The target is HrtA, a bacterial protein annotated as a putative hemin import ATP-binding protein.

Target sequence: MLKFENVIKSFKDGNRNIEAVKDTNFEINKGDIVALVGPSGSGKSTFLTMAGALQTPTSGHILINNQDITTMKQKALAKVRMSEIGFILQATNLVPFLTVKQQFTLLKKKNKNVMSNEDYQQLMSQLGLTSLLNKLPSEISGGQKQRVAIAKALYTNPSIILADEPTAALDTENAIEVIKILRDQAKKRKKACIIVTHDERLKAYCDRSYHMKDGVLNLENETVE

Starting nanobody: EVQLVESGGGLVQPGGSLRLSCVGSGRISLYKYMGWYRQAPGQEPEFLARISTSGSATYADSVKGRFTISRDLAKSTVYLQMDYLKPEDTAVYYCNADTGDFVLEAWGQGTQVTVSS

The two are predicted to dock like this:
């Protein structure tokens, strides 16, 4: 599904060359949900944005569905992002002049492959958003905005879900519901999910966890609970 | 993680000019396009202009020749120069950024522009 082959990502910082991600091999398959943990500045966000075709590695290869995306030009990469990748980011910027319902109407106009209306209604119910459809982003809480952002990422029916602190703004009950939805996407809908998080509660729902420190990715533990 | 903050709005007389600014913070470098929209009370939202990282600009027909979009990549800032303002230009003006495929979008909270006749 998604594979890193000897991936390195470096940046210039003045006169220095900083390896944000060091020689990394990684693979995630359909049905897998994994956690990625580690301190700030460890390379997690750089890892995630490369996995999402938003940044090109300095060297190595990234494959999505056995297709090497590393050498693709921007138009081809944009097609991959649109068809294959769902991003859930910590920031919850919604279109400020569109209602919750209209956020999805806009996505449907831009993307031909969205989930069925039945699946959409089930998802919105599971996220507790059904009563909020006619509200503007200014009329809902930060936690509600985050749940709308999660629904938007899933609505386009991606095969790969990349989440950066998806529950950081949520209380425990809503955080657990979100992780269960993501696990169902992996297990029942045969998707690959990578979740960057510091929340120990989320690890219990993942097949395995990886720790990233100083650009080095290591398998940490498999969680049984 | 990306935040956009608009400024430069205010009250201006018809025929006057304003320059709006939108400062991006966070991981704004991932976003290939920045642009401007507006919405007047009781009106549909309207696209105005957008500019790529390469400097290529696109304008709505309604503002061509009066509005100019520009950017400063080093400051992560996009500008909208608005000349020959008319009362119908009265609206809340919104800055946005996107990755070129609408997979990721960021929006500002808006700045009010009022053109009093």
């Amino acid at each position: 599904m998604l594979k890193f082959e000897n991936v390195i990502k470096s940046f210039k910082d003045g006169n220095r060359n900083i390896e944000a991600v060091k020689d990394t091999n990684f693979e995630i398959n359909k049905g897998d949900i994994v956690a990625l943990v580690g301190p700030s500045g460890s390379g997690k966000s750089t890892f995630l944005t490369m996995a999402g075709a938003l940044q090109t590695p300095t060297s190595g290869h990234i494959l999505i569905n056995n297709q090497d995306i590393t050498t693709m030009k921007q138009k081809a990469l944009a097609k991959v992002r649109m068809s294959e990748i769902g991003f859930i980011l910590q920031a919850t910027n919604l279109v400020p002049f569109l209602t919750v319902k209209q956020q999805f109407t806009l996505l449907k106009k831009k993307n031909k492959n969205v989930m069925s209306n039945e699946d959409y209604q089930q998802l919105m119910s599971q996220l507790g958003l059904t009563s909020l459809l006619n509200k503007l982003p200014s009329e809902i809480s930060g936690g509600q905005k985050q749940r709308v952002a999660i629904a938007k990422a899933l609505y386009t029916n991606p095969s790969i879900i990349l989440a950066d602190e998806p529950t950081a703004a949520l209380d425990t009950e809503n955080a657990i519901e979100v992780i269960k939805i993501l696990r169902d996407q992996a297990k029942k809908r045969k998707k690959a999910c990578i979740i960057v998080t510091h929340d120990e509660r989320l690890k219990a729902y993942c097949d395995r966890s990886y720790h990233m420190k100083d650009g080095v990715l290591n398998l940490e533990n498999e969680t049984v609970e | 993680e990306v935040q956009l903050v608009e400024s430069g709005g205010g009250l201006v007389q018809p025929g006057g000019s304003l320059r709006l600014s939108c400062v991006g913070s966070g991981r704004i470098s991932l976003y290939k396009y920045m642009g401007w929209y507006r919405q007047a009370p009781g009106q549909e939202p309207e696209f105005l202009a957008r500019i790529s990282t390469s400097g290529s600009a696109t304008y709505a027909d309604s503002v061509k020749g009066r509005f100019t979009i520009s950017r400063d990549l080093a400051k992560s800032t996009v500008y909208l120069q608005m000349d020959y303002l008319k009362p119908e230009d009265t609206a809340v003006y919104y800055c946005n950024a996107d990755t070129g495929d609408f997979v990721l979008e960021a929006w500002g909270q808006g700045t009010q522009v009022t053109v009093s006749s």

The site on HrtA spans helices (Thr49, Arg81, Met82, Lys110), strands (Ile85, Phe87, Asp164) and loops (Leu54, Gln55 and much of Leu89 to Phe97). Numbering is sequential along each chain, not by an antibody scheme. Nothing here has been assayed: the structures and all effects on binding are model predictions.

## Variant 1

The starting nanobody receives phenylalanine in place of both Arg27 and Leu30 in CDR1, and valine in place of Ala106 in CDR3, a combination computed to be favorable. Where Arg27 lay against target Ser45, Phe27 meets Thr49 and Asp164. Phe30 keeps target Gln55 and adds Thr49 and Leu54, while Val106 makes no lasting contact. The rings plausibly cover more of this surface, though no change is isolated. This variant becomes the current lead.

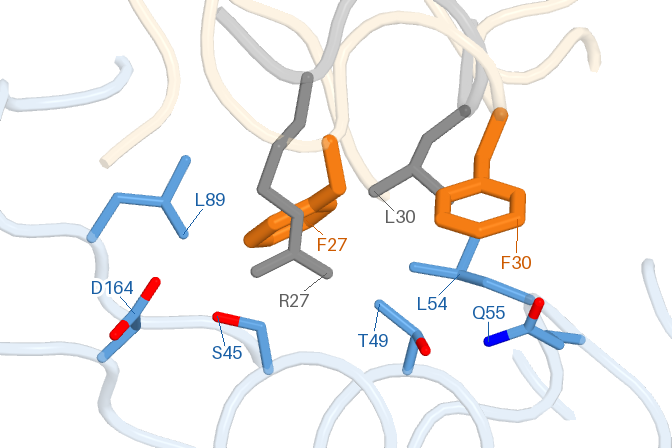
Phenylalanine in place of Arg27 and Leu30, with old side chains gray, new ones orange, and target residues including Thr49, Leu54 and Gln55 blue. In every panel, a dashed line is a polar contact in that particular model; the text follows the consensus of the predictions, so the two can differ.

## Variant 2

Lysine in place of Phe27, with alanine in place of Asp101 in CDR3, is computed to be strongly unfavorable. Lys27 finds no stable partner. Ala101 only grazes target Ala78 and cannot keep the salt bridge to Arg81, which also loses contact with binder Val103. Losses in either loop could be responsible.

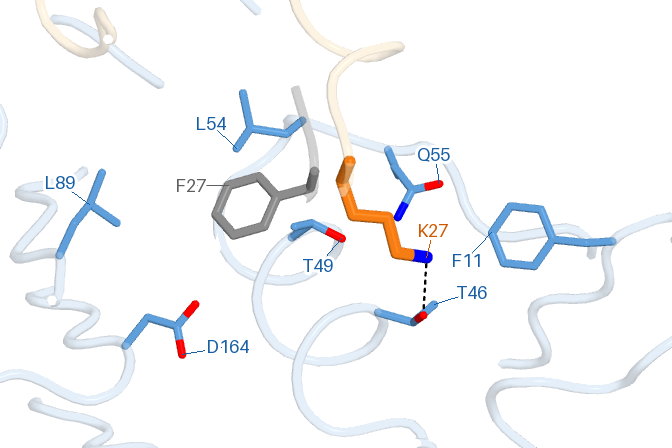
Lysine in place of Phe27, with target Thr49 and Asp164.

## Variant 3

This variant has asparagine in place of Phe27, tyrosine in place of Phe30 and glutamate in place of Leu104 in CDR3, and is computed to be strongly unfavorable. The nanobody cannot be placed reliably, so its new contacts are unknown. Leu104 had rested on target Leu54 and Phe87, where burying a charge would probably be costly.

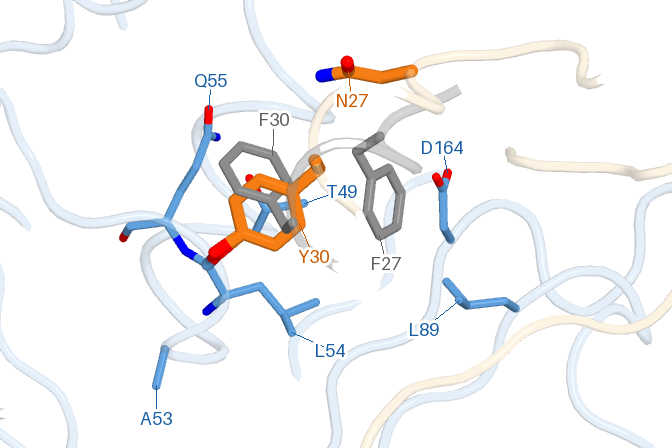
Tyrosine in place of Phe30 and asparagine in place of Phe27, with target Thr49, Leu54 and Gln55.

## Variant 4

With tyrosine in place of Phe27 and tryptophan in place of Phe102 in CDR3, the effect is computed to be roughly neutral. Tyr27 keeps target Thr49, adds Leu54 and hydrogen-bonds to Asp164, as does the backbone of binder Glu1. Trp102 lies against target Lys110 as Phe102 did, while binder Tyr94 loses target Phe97. Both positions appear to tolerate another aromatic ring, but the current lead is retained.

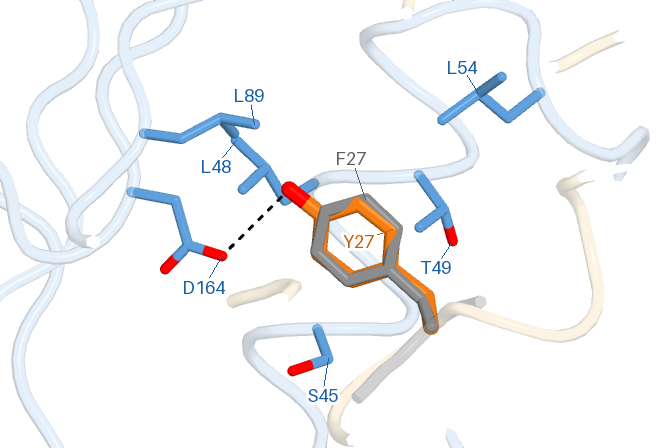
Tyrosine in place of Phe27, with target Thr49, Leu54 and Asp164.

## Variant 5

In CDR3, tyrosine in place of Leu104 and lysine in place of Glu105 are together computed to be strongly unfavorable. No trustworthy binding arrangement emerges. Glu105 had formed a salt bridge with target Lys110, so lysine may turn attraction into repulsion, and tyrosine may be too bulky for the space beside target Leu54 and Phe87.

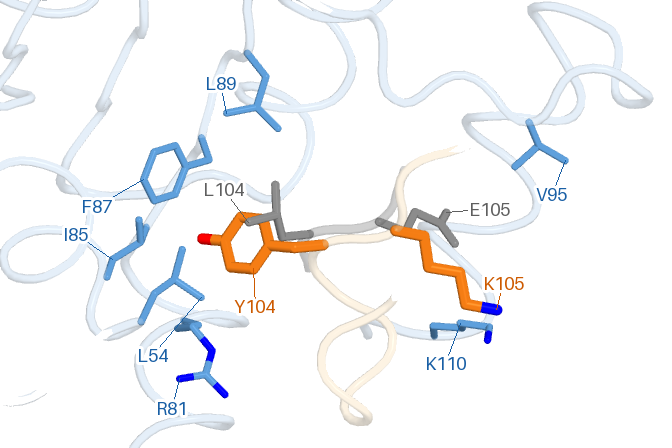
Tyrosine in place of Leu104 and lysine in place of Glu105, with target Leu54, Phe87 and Lys110.

## Variant 6

Glutamate in place of Phe30, with isoleucine in place of Leu104, is computed to make little difference. Ile104, similar to leucine in size and character, preserves the contacts with target Leu54 and Phe87. Glu30 disengages and binder Asp101 loses target Ala78; the contacts do not explain why this costs so little. Neither change is kept.

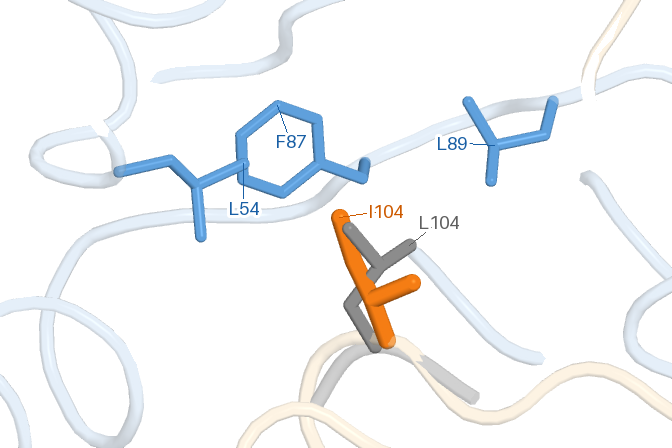
Isoleucine in place of Leu104, with target Leu54, Phe87 and Leu89.

## Variant 7

Glutamate in place of Phe30, now paired with arginine in place of Tyr31 in CDR1, is computed to be unfavorable. Glu30 retains target Gln55 but not Thr49 or Leu54, and Arg31 only brushes Leu89, as tyrosine did. Binder Val103 also loses target Phe87. Since Glu30 is tolerated in variant 6, the cost may come from arginine or from the pairing.

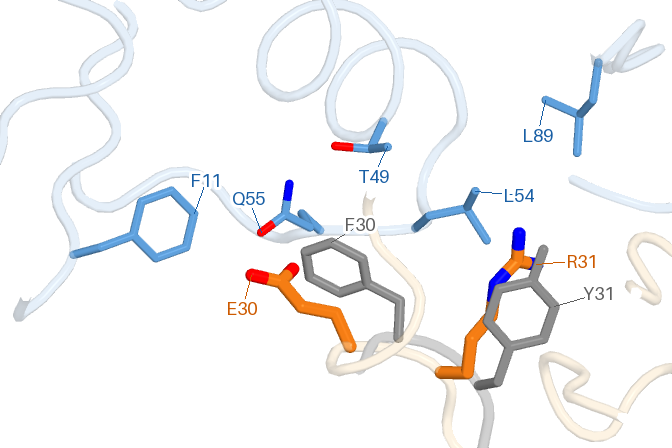
Glutamate in place of Phe30 and arginine in place of Tyr31, with target Leu54, Gln55 and Leu89.

## Variant 8

Leucine in place of Phe27 and tryptophan in place of Phe30 are jointly computed to be unfavorable. Leu27 loses target Asp164 and scarcely reaches Thr49, while Trp30 holds Thr49 and Leu54 but gives up Gln55. Hydrophobicity alone may not suffice at binder position 27, where a ring reaches farther.

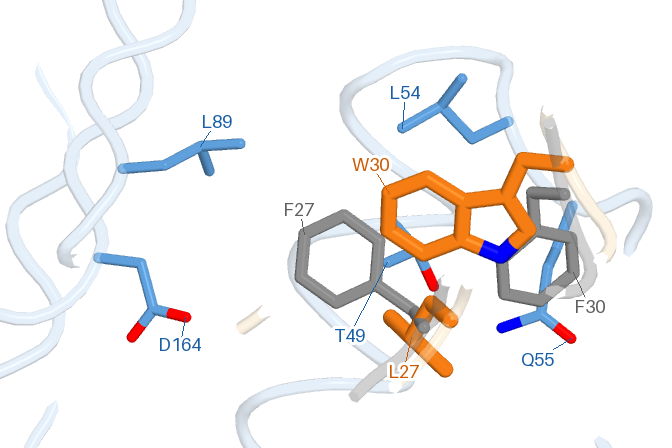
Tryptophan in place of Phe30 and leucine in place of Phe27, with target Thr49, Leu54 and Gln55.

## Variant 9

Putting methionine in place of both Asp101 and Val103 in CDR3 is computed to be unfavorable. Met101 touches target Arg81 and Met82 but forms no salt bridge. Met103 leaves target Arg81, Met82 and Phe87 for Leu107 and Thr156. In CDR1, Phe27 gains target Leu89 and Phe30 loses Leu54. The new packing apparently does not repay the lost charge pair and contacts.

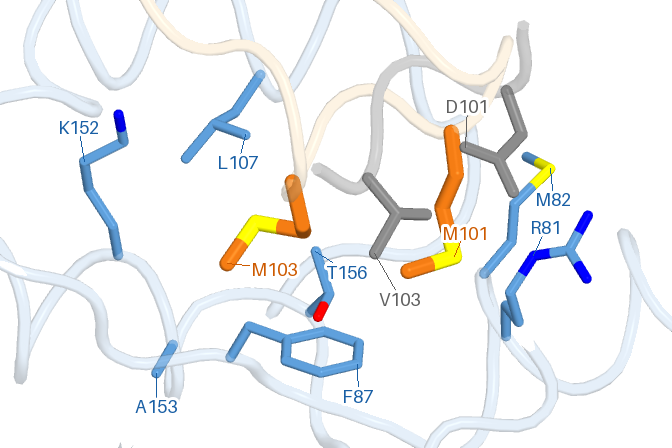
Methionine in place of Val103 and Asp101, with target Arg81, Met82, Leu107 and Thr156.

## Variant 10

Tyrosine in place of Val103, with alanine in place of Val106, is computed to be favorable. Tyr103 keeps target Arg81 and Phe87 and exchanges Met82 for Leu54 and Ile85. Elsewhere, binder Phe27 gains target Phe87 and Leu89, and the backbone of binder Glu1 hydrogen-bonds to target Asp164. The restored Ala106 only skims target Thr92 and Asn93, so a larger ring filling a mostly nonpolar patch is the likelier, though unproven, cause. Both changes enter the current lead.

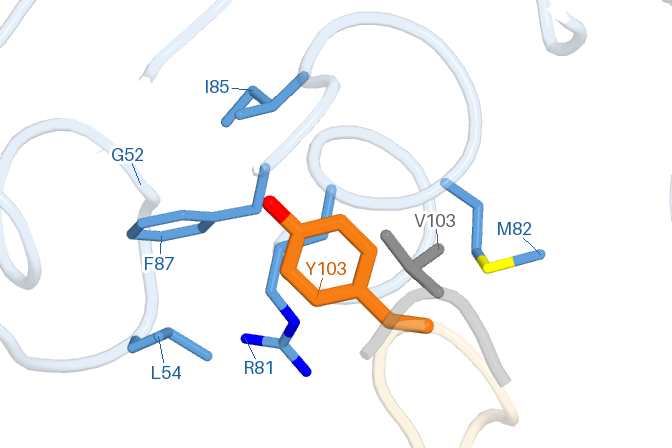
Tyrosine in place of Val103, with target Leu54, Arg81, Ile85 and Phe87.

## Variant 11

Tryptophan in place of Phe30, with asparagine in place of Thr99 in CDR3, is computed to be strongly unfavorable. Trp30 loses target Thr49, and Asn99 trades a faint contact with Leu54 for one with Arg81. Binder Tyr103 also parts from target Leu54 and Arg81, and Phe27 from target Phe87, suggesting that the changes disturb neighboring packing.

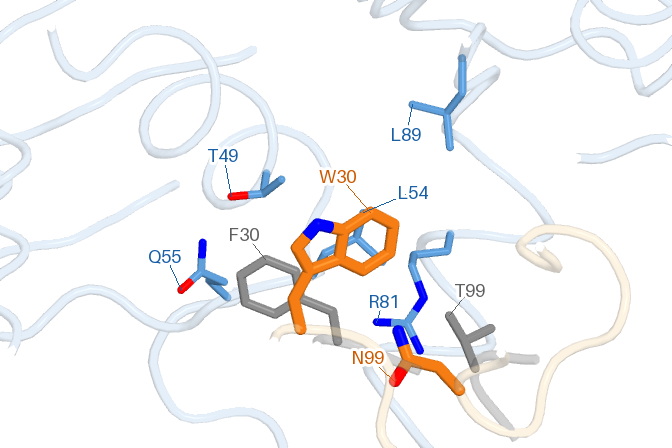
Tryptophan in place of Phe30 and asparagine in place of Thr99, with target Thr49, Leu54 and Arg81.

## Variant 12

Here phenylalanine in place of Tyr31, glutamine in place of Tyr103 and arginine in place of Leu104 are together computed to be strongly unfavorable. Phe31 sits more firmly on target Leu89. Gln103 abandons tyrosine's patch and hydrogen-bonds to target Asn111 and Thr156. Arg104 keeps target Phe87 and bonds to the Ile85 backbone, but loses Leu54 and Leu89. The new hydrogen bonds seem a poor exchange for nonpolar packing.

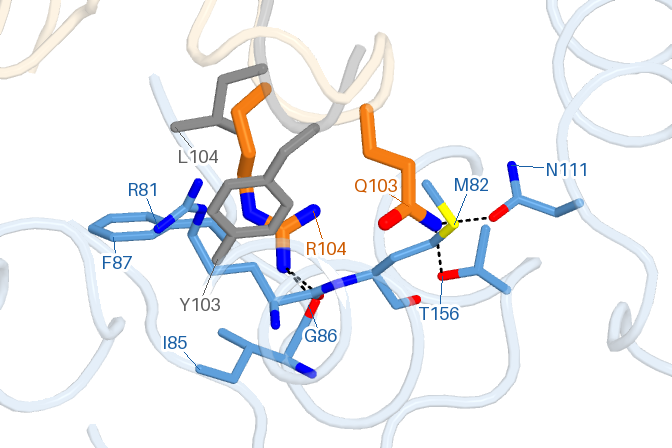
Glutamine in place of Tyr103 and arginine in place of Leu104, with target Ile85, Phe87, Asn111 and Thr156.

## Variant 13

With glutamate in place of Phe30 and leucine in place of Glu105, the result is computed to be strongly unfavorable. Glu30 loses target Thr49, and binder Tyr103 loses target Leu54. Leu105 forfeits the salt bridge to target Lys110 and merely grazes Asn93. Given the earlier tolerance of Glu30, the missing charge pair is the stronger suspect.

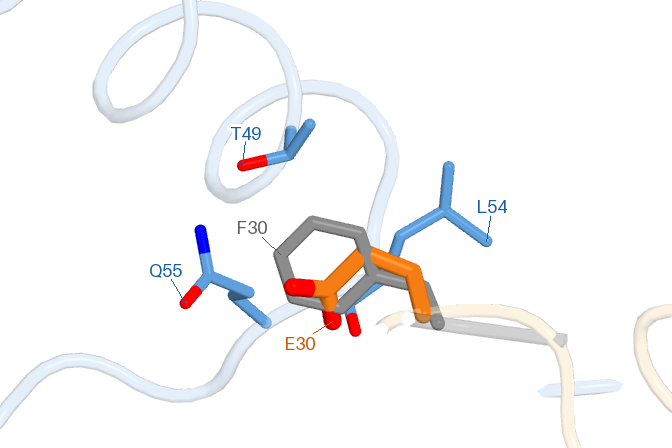
Glutamate in place of Phe30, with target Thr49, Leu54 and Gln55.

## Variant 14

Serine in place of Phe27, tyrosine in place of Phe102 and leucine in place of Glu105 form a set computed to be strongly unfavorable. The small Ser27 gives up target Ser45, Thr49, Phe87 and Leu89, and neither Tyr102 nor Leu105 engages target Lys110. Weakening both loops at once probably accounts for the size of the effect.

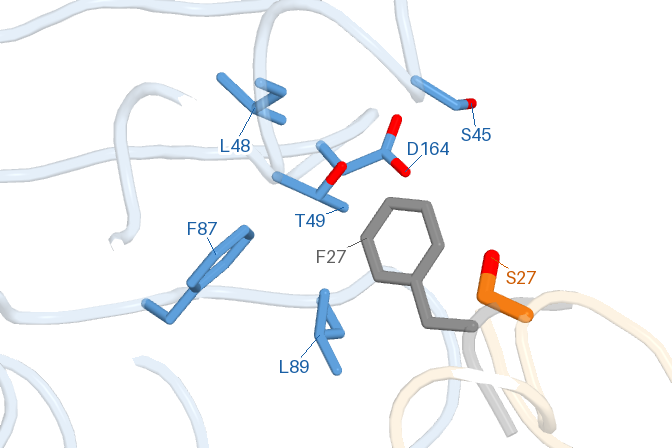
Serine in place of Phe27, with target Ser45, Thr49, Phe87 and Leu89.

## Variant 15

This variant carries asparagine in place of Thr99, leucine in place of Tyr103 and glycine in place of Glu105, and is computed to be unfavorable. The nanobody shifts, with Leu103 leaving tyrosine's patch for target Leu106, Leu107 and Lys110. Asn99 stays marginal. The salt bridges from binder positions 101 and 105 both disappear, which may outweigh the new packing.

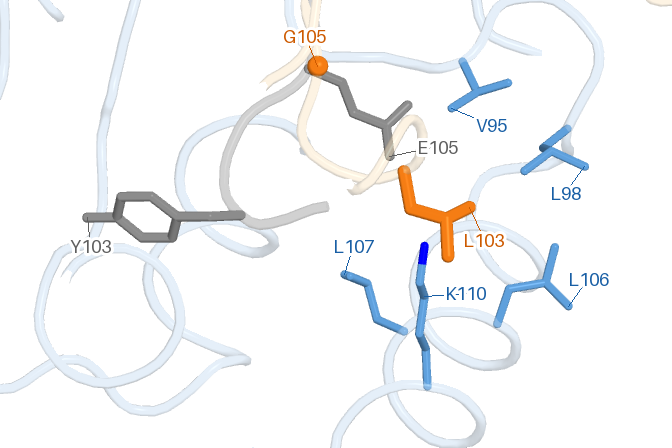
Leucine in place of Tyr103 and glycine in place of Glu105, with the old binder overlaid on the new pose beside target Leu106, Leu107 and Lys110.

## Variant 16

Phenylalanine in place of both Asp101 and Leu104, with glutamine in place of Phe102, is computed to be strongly unfavorable. The modelled complex is too uncertain to show new contacts. The changes remove the acid paired with target Arg81 and the ring against Lys110, and Phe104 may crowd the space leucine occupied.

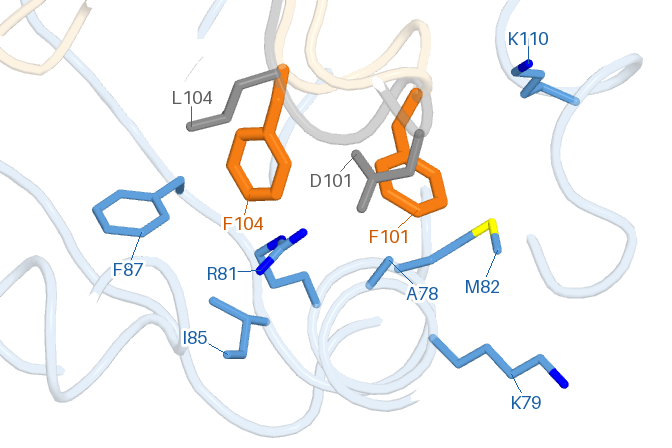
Phenylalanine in place of Asp101 and Leu104, with target Ala78, Arg81 and Phe87.

## Variant 17

Valine in place of Phe102, leucine in place of Tyr103 and methionine in place of Glu105 are together computed to be strongly unfavorable. Val102 keeps target Lys110 and adds Leu106 and Leu107, while Leu103 moves to target Met82, Leu107 and Thr156. Met105 cannot form the salt bridge, and binder Phe27 loses target Phe87. Nonpolar contacts elsewhere again appear not to compensate.

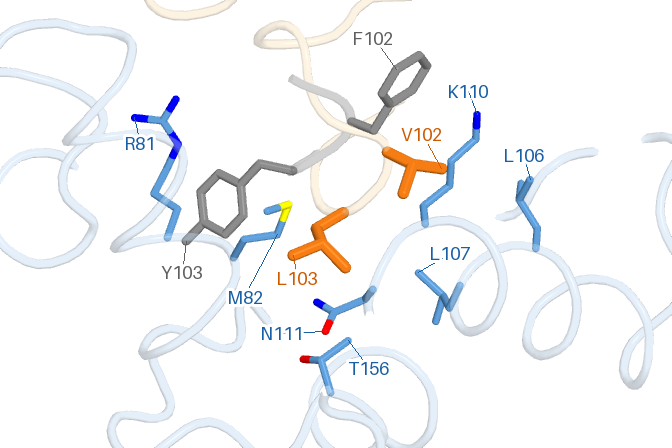
Leucine in place of Tyr103 and valine in place of Phe102, with target Met82, Leu107, Lys110 and Thr156.

## The final design and the target's preferences

Variant 10 is the best design overall and is computed to be strongly favorable relative to the start, with moderate confidence in its predicted interface. It carries phenylalanine in place of Arg27 and Leu30, and tyrosine in place of Val103.

Final nanobody: EVQLVESGGGLVQPGGSLRLSCVGSGFISFYKYMGWYRQAPGQEPEFLARISTSGSATYADSVKGRFTISRDLAKSTVYLQMDYLKPEDTAVYYCNADTGDFYLEAWGQGTQVTVSS

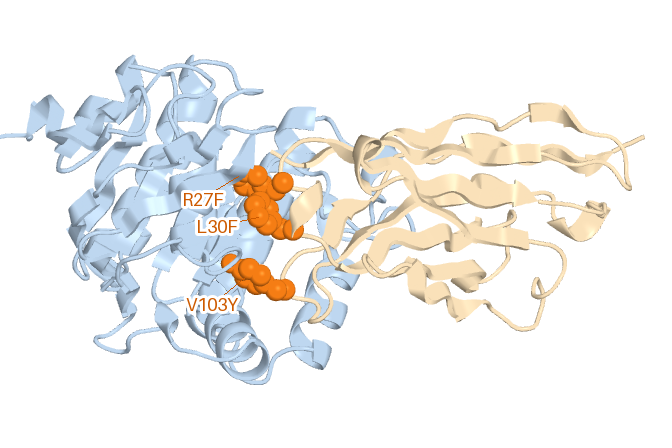
The whole final complex, with the target pale blue, the binder pale orange and side chains that differ from the start as orange spheres.

The predictions favor a binder that covers the nonpolar patch formed by target Leu54, Ile85, Phe87 and Leu89. That means phenylalanine or tyrosine at binder position 27, tyrosine at 103, and leucine or isoleucine at 104. Binder Phe30 extends the coverage but appears less essential. Around this core, they favor binder Asp101 and Glu105 paired with target Arg81 and Lys110, respectively, and phenylalanine or tryptophan at 102 against that lysine. Framework Trp107, never varied, rests on the target loop from Leu94 to Phe97.

The predictions disfavor variants with a nonaromatic residue at binder position 27, tryptophan at 30, methionine, leucine or glutamine at 103, a charged or aromatic residue at 104, or the loss of either acid. Because every variant combines changes, these position-by-position preferences remain inferences.